Side-chain substitutions in a minibinder against an actinomycete RibD C-terminal domain-containing protein

Target sequence: MHKVIVAQFVSLDGVTEDPDGSAGSAHGGWAFRYGPGPVSGDKFGLGSVLDTGVNLFGRTTWELFAGLFATRDDDFSRSLSAMDKLVASRGRPDLARWAHSSLLTGELAATVRERVRRQDVLVTGSGSLVDQLIAQDLVDEFRLLVFPIVLGKGRRIFDAASAPLDRRLVSSEDAGAGVLRQTYERKDA

Starting binder sequence: SEEEEKDELKEELISLYARLKKSKASEKEKRAMMRLIFAALQADDLDILIEAVDKVEDVLEKNANN

Folding the sequences together gives this model.
Amino acid sequence: MHKVIVAQFVSLDGVTEDPDGSAGSAHGGWAFRYGPGPVSGDKFGLGSVLDTGVNLFGRTTWELFAGLFATRDDDFSRSLSAMDKLVASRGRPDLARWAHSSLLTGELAATVRERVRRQDVLVTGSGSLVDQLIAQDLVDEFRLLVFPIVLGKGRRIFDAASAPLDRRLVSSEDAGAGVLRQTYERKDA
Amino acid sequence: SEEEEKDELKEELISLYARLKKSKASEKEKRAMMRLIFAALQADDLDILIEAVDKVEDVLEKNANN
């Protein structure tokens, strides 16, 4: 059974906005306050999902990753370039920049429901996509890095939910410096 | 060891991130370097980490009040 997986940095009070500071918000960059450990490597514990799944990207994230990795020959860059990629964009990005990239055409929900029959669907970051998936109760698994900071403002991960979304805790692990790596899955899945 | 060298570079990138935020670099340059740091940490690859450190240091030097 394949899953729709959302991997997200989140503050103690649920904020997901601008964890690396690159969006320029006044509250941005909070994920980097705890050393490199929680933000390095396979920090969400995705493992084989990174080999066999499809990455669902917003345009901005896709363009960033294409620019950084598409032309490199190291093992990480080659693995990421080999993965299937779906790009959610109203515009027409230059998909030839990065191998195995295709435009998500049609409705997001319908596309995700169809694709998850064949592959795990991974979404990291990209709050607008995550909001749409949560609003339609399409997320099977949340992989969260929970940072020990209360921000008091900013967009929160579950604000798009229209009703309570009951979940089962799969794991909670120390990621260092008070950061928790938590996996929640759909109840009765 | 390679893992020790990577750990040192990752710590340096976190330090450089803090210096970058306080620097006189343009907002466009700051955002580009923040994205580079994030991607390099995610890759966890020695050559990518070295290149990221070098690039961020160059930006800081060009904007000379580190």

The site on this RibD C-terminal domain-containing protein combined nonpolar residues (F9, F32, P36, V39, F65, L68, F69 and F76) with loops carrying D20 to S22, R72 and D74. The 66-residue binder met it mainly through its first two helices, while E51 on its third formed a salt bridge with target R72. All structures and binding effects described here were computed, and none was measured.

The first candidate, K10→R/R31→K/K55→M, left the binder with stronger predicted binding. Binder R10 kept target P36 but lost S40, K31 kept target S22 but lost A23, and position 55 made no steady contact in either form. Binder L41 also lost its packing against target F32. These contacts did not explain the gain, but all three substitutions were carried forward.

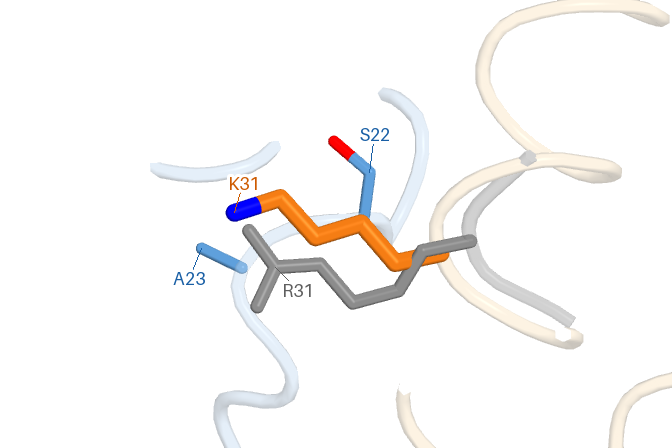
Binder R31→K beside target S22 and A23, with the old side chain in gray, the new one in orange and target residues in blue. Only one of the repeated predictions is pictured each time, with dashes for its possible hydrogen bonds; the text goes by what most predictions agree on, which may be fewer bonds.

With E11→M/M34→E, predicted affinity worsened sharply. Position 11 still lay against target P36, but whereas M34 had packed on target G21 and S22, glutamate only grazed that loop. Binder Y17 stopped packing on target D20, and binder D45 lost a salt bridge to target R72. Replacing a nonpolar chain with a carboxylate near D20 was a plausible cause, though it was not tested alone.

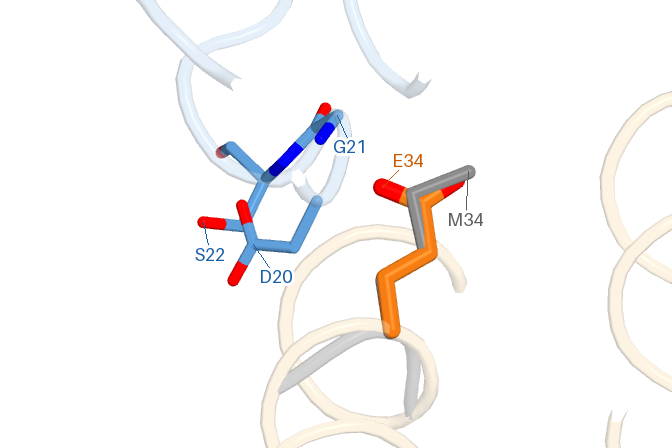
Binder M34→E beside target D20, G21 and S22.

When I14→V/K31→E was modeled, the complex was strongly destabilized. On the first helix, I14 had spanned target F32, G35 and P36, whereas the shorter valine reached only P36. E31 kept the contact with target S22, and binder L41 regained F32. Either the reduced packing or the charge reversal at 31 could have been responsible.

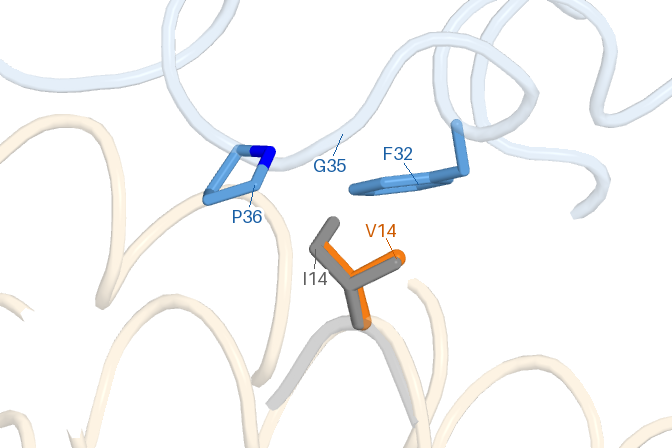
Binder I14→V with target F32, G35 and P36.

Relative to the best design so far, R35→K/A43→E caused a large deterioration in predicted binding. Lysine preserved the hydrogen bond to target S22 and added packing on L64. E43 lay against target F69 and F76, as alanine had, but brought a negative charge close to target D74, and binder I48 lost contact with F69. An acid between aromatic rings and beside another acid seemed the likelier liability.

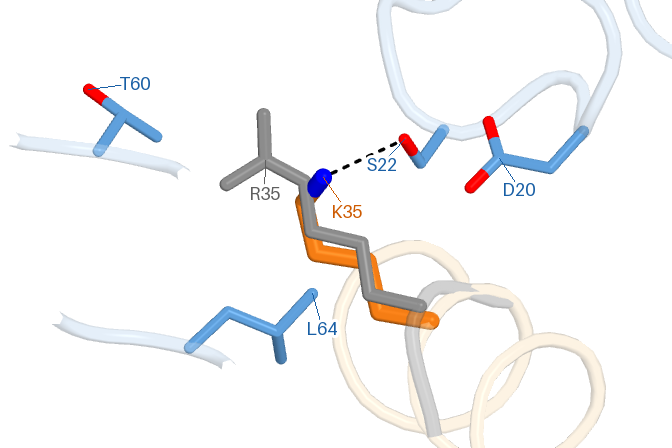
Binder R35→K with target D20, S22, T60 and L64.

K21→R/R35→K/L41→A left the binder far weaker in prediction, with no reliable placement on the target. Previously, binder K21 had brushed target G28, R35 had hydrogen-bonded to S22, and L41 had packed on V39 while its backbone bonded to that of G41. Alanine would have removed much of that nonpolar bulk, but its share of the loss could not be separated.

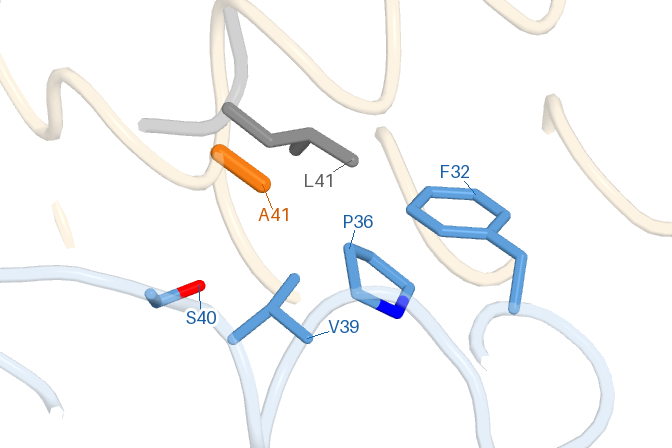
Binder L41→A with target F32, P36, V39 and S40.

For Y17→R alone, computed affinity fell steeply. Arginine retained the hydrogen bond to the backbone of target D20 and the contact with F32, but no longer packed on D20. Elsewhere, binder L41 regained F32 and D45 lost its salt bridge to target R72. The hydrogen bond was apparently insufficient without the flat ring that had rested on both target residues.

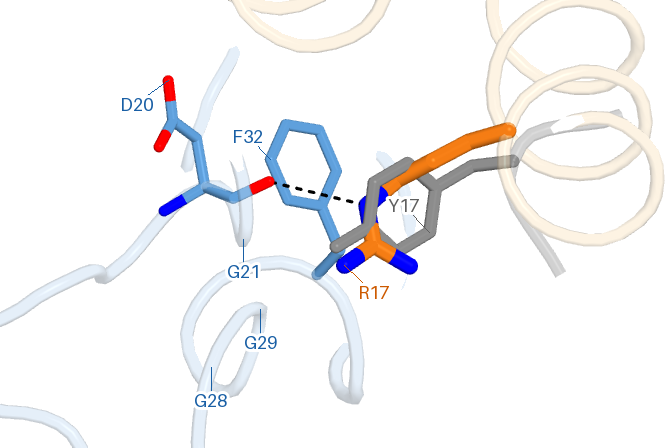
Binder Y17→R with target D20, G21, G28, G29 and F32.

Modeling E11→I/M34→H/F38→K greatly destabilized the complex, and its arrangement became uncertain. Binder E11 had contacted target P36, M34 had covered G21 and S22, and F38, on the second helix, had sat among F9, D20 and F32. Burying a charged lysine against two phenylalanines would be costly, although histidine at 34 or isoleucine at 11 might also have contributed.

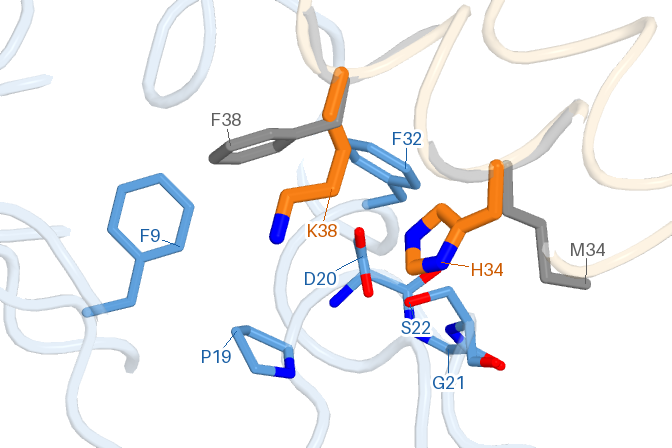
Binder F38→K and M34→H, laid onto the earlier design's pose, with target F9, P19, D20, G21, S22 and F32.

With F38→L, predicted binding improved on that of the best design so far. Leucine packed on the same target residues, F9, D20 and F32, so an aromatic ring was not required. The smaller nonpolar side chain may have fitted more comfortably, though the contacts did not show why. It was carried forward.

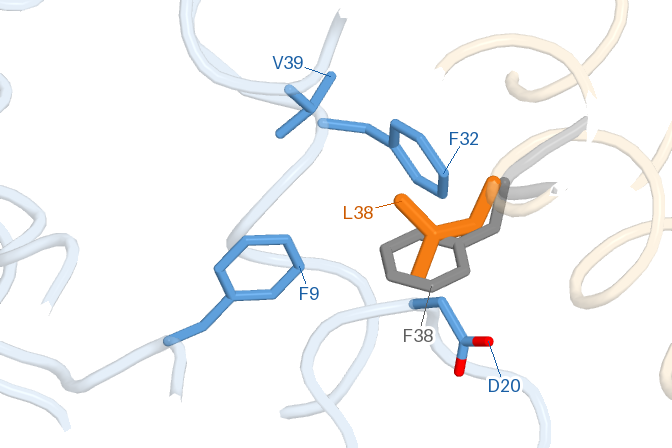
Binder F38→L with target F9, D20, F32 and V39.

L41→R left a much weaker predicted binder, for which no dependable pose emerged. In the best design so far, leucine had packed on target F32 and V39 and made the backbone hydrogen bond to G41. A long, charged side chain was probably incompatible with this nonpolar patch. Together with the earlier alanine-containing candidate, this suggested a need for hydrophobic bulk at 41.

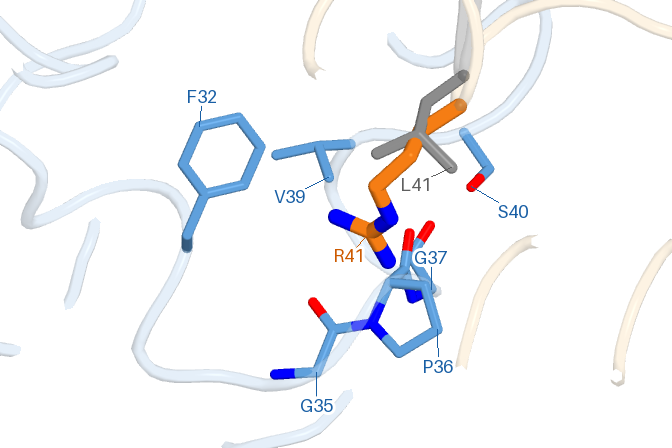
Binder L41→R, laid onto the earlier design's pose, with target F32, G35, P36, G37, V39 and S40.

After S15→E, predicted affinity was essentially maintained. Neither serine nor glutamate at this first-helix position contacted the target steadily, which presumably explained the tolerance for added charge. The substitution was not retained.

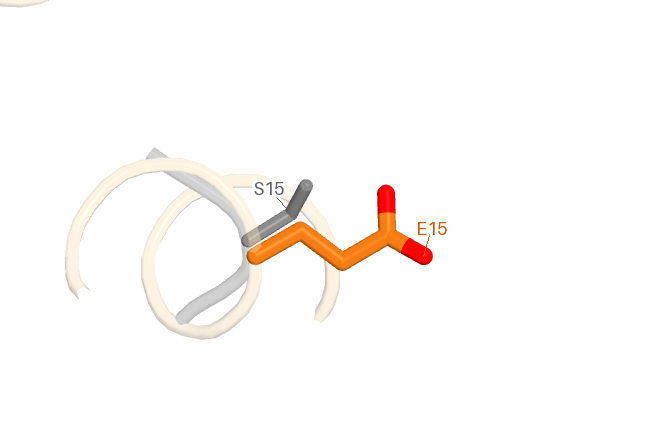
Binder S15→E, with no target residue close enough to be drawn.

When E11→W was modeled, the stability of the complex was little affected. Tryptophan kept target P36 and also reached G35, but the extra contact brought no clear benefit, and E11 was kept. This tolerance hinted that the earlier losses involving position 11 had arisen from the accompanying substitutions.

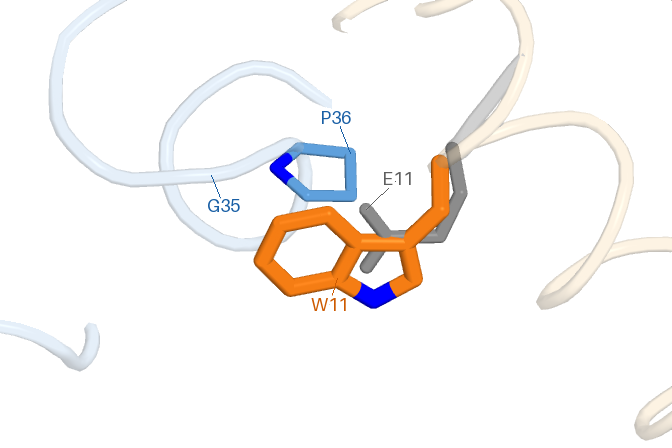
Binder E11→W with target G35 and P36.

Under I14→N/Y17→I, predicted binding deteriorated markedly. N14 still touched target G35 and P36 but exchanged packing on F32 for a hydrogen bond to its backbone. I17 kept F32 but lost both the packing and the hydrogen bond at target D20, while binder A39 gained contact with F69. The two effects could not be separated, but each echoed an earlier setback in which position 14 lost its packing on F32 or position 17 its packing on D20.

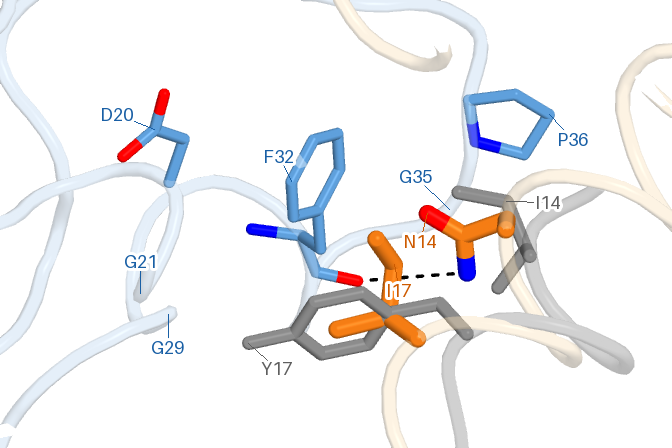
Binder I14→N and Y17→I with target D20, G21, G29, F32, G35 and P36.

A39→Q left the binder weaker in the model. Alanine had only lightly touched target F65, L68 and F69; glutamine packed against them, while binder A43 lost F69. A larger, polar side chain probably suited this hydrophobic surface poorly and may have displaced its neighbor.

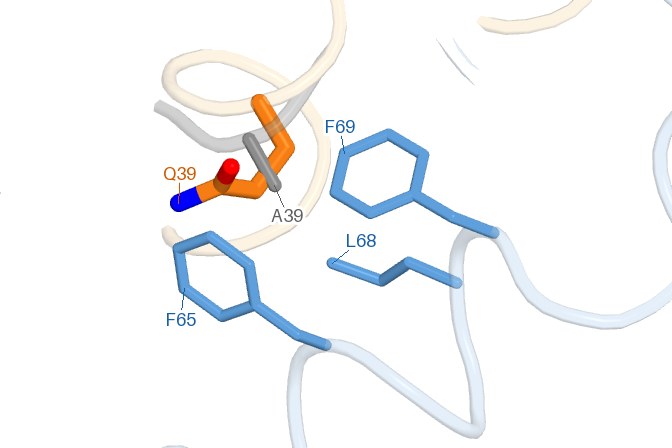
Binder A39→Q with target F65, L68 and F69.

For M34→Y/I37→F/A39→T, predicted affinity dropped severely, and the binder could not be placed with confidence. M34 had lain on target G21 and S22, I37 on F32, and A39 near F65, L68 and F69. Each substitution added bulk to the binding face of the second helix, so crowding was plausible, but no single one could be blamed.

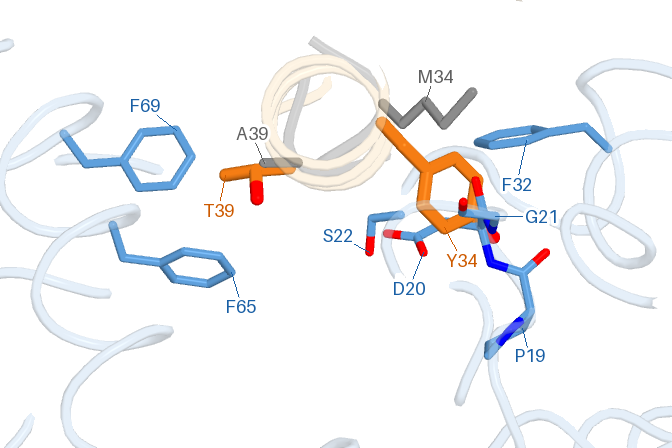
Binder M34→Y and A39→T, laid onto the earlier design's pose, with target P19, D20, G21, S22, F32, F65 and F69.

When E27→K/L38→M was modeled, the complex was stabilized. Position 27 had no steady target contact before or after, whereas M38 kept target F9, D20 and F32 and extended to V39. Flexible methionine may have filled this nonpolar space better, although an effect of the charge reversal at 27 could not be excluded. Both were carried forward.

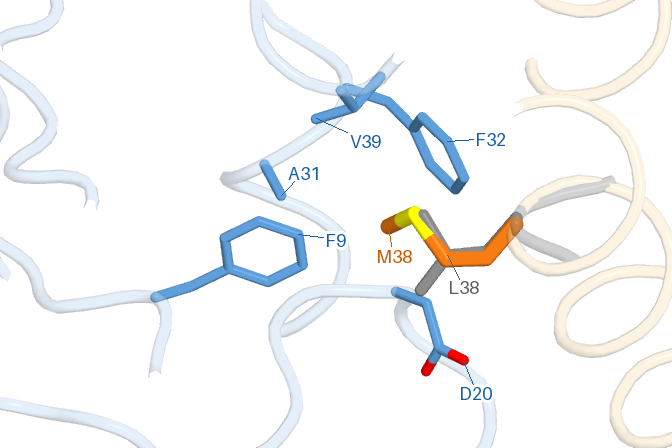
Binder L38→M with target F9, D20, A31, F32 and V39.

This candidate was the best overall. It differed from the start by K10→R/E27→K/R31→K/F38→M/K55→M, had a confidently modeled interface, and was predicted to bind far better.

Final binder sequence: SEEEEKDELREELISLYARLKKSKASKKEKKAMMRLIMAALQADDLDILIEAVDMVEDVLEKNANN

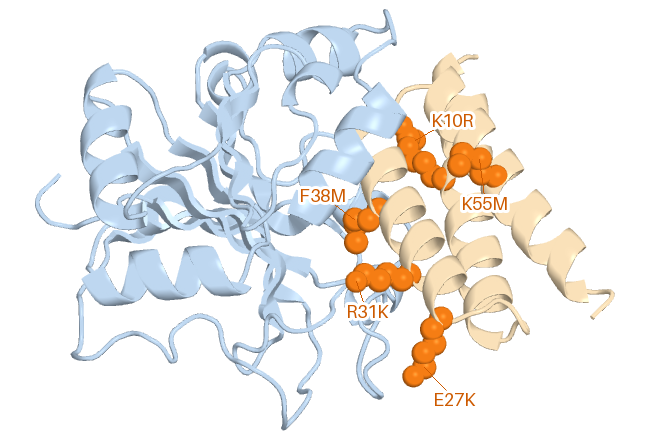
The final complex, with the target in pale blue, the binder in pale orange and side chains that differ from the start as orange spheres.

Overall, the predictions favored a binder that surrounded target F32 with hydrophobic side chains at positions 14, 17, 37, 38 and 41. Leucine suited 41, leucine or methionine suited 38, and tyrosine at 17 supplied both a ring and a hydrogen bond to the D20 backbone. On evidence from combined substitutions, isoleucine was preferred at 14 and methionine at 34, against the G21 and S22 loop. Small alanines at 39 and 43 suited target F65, F69 and F76. Polar contacts accompanied this core, with binder R35 finally hydrogen-bonding to target T60 and T61, and D45 and E51 pairing with R72, while positions 11 and 15 tolerated change. The predictions argued against arginine at 17 or 41 and glutamine at 39 and, less certainly, against charge at 38, acids near target D20 or at 43, and added bulk at several second-helix positions at once.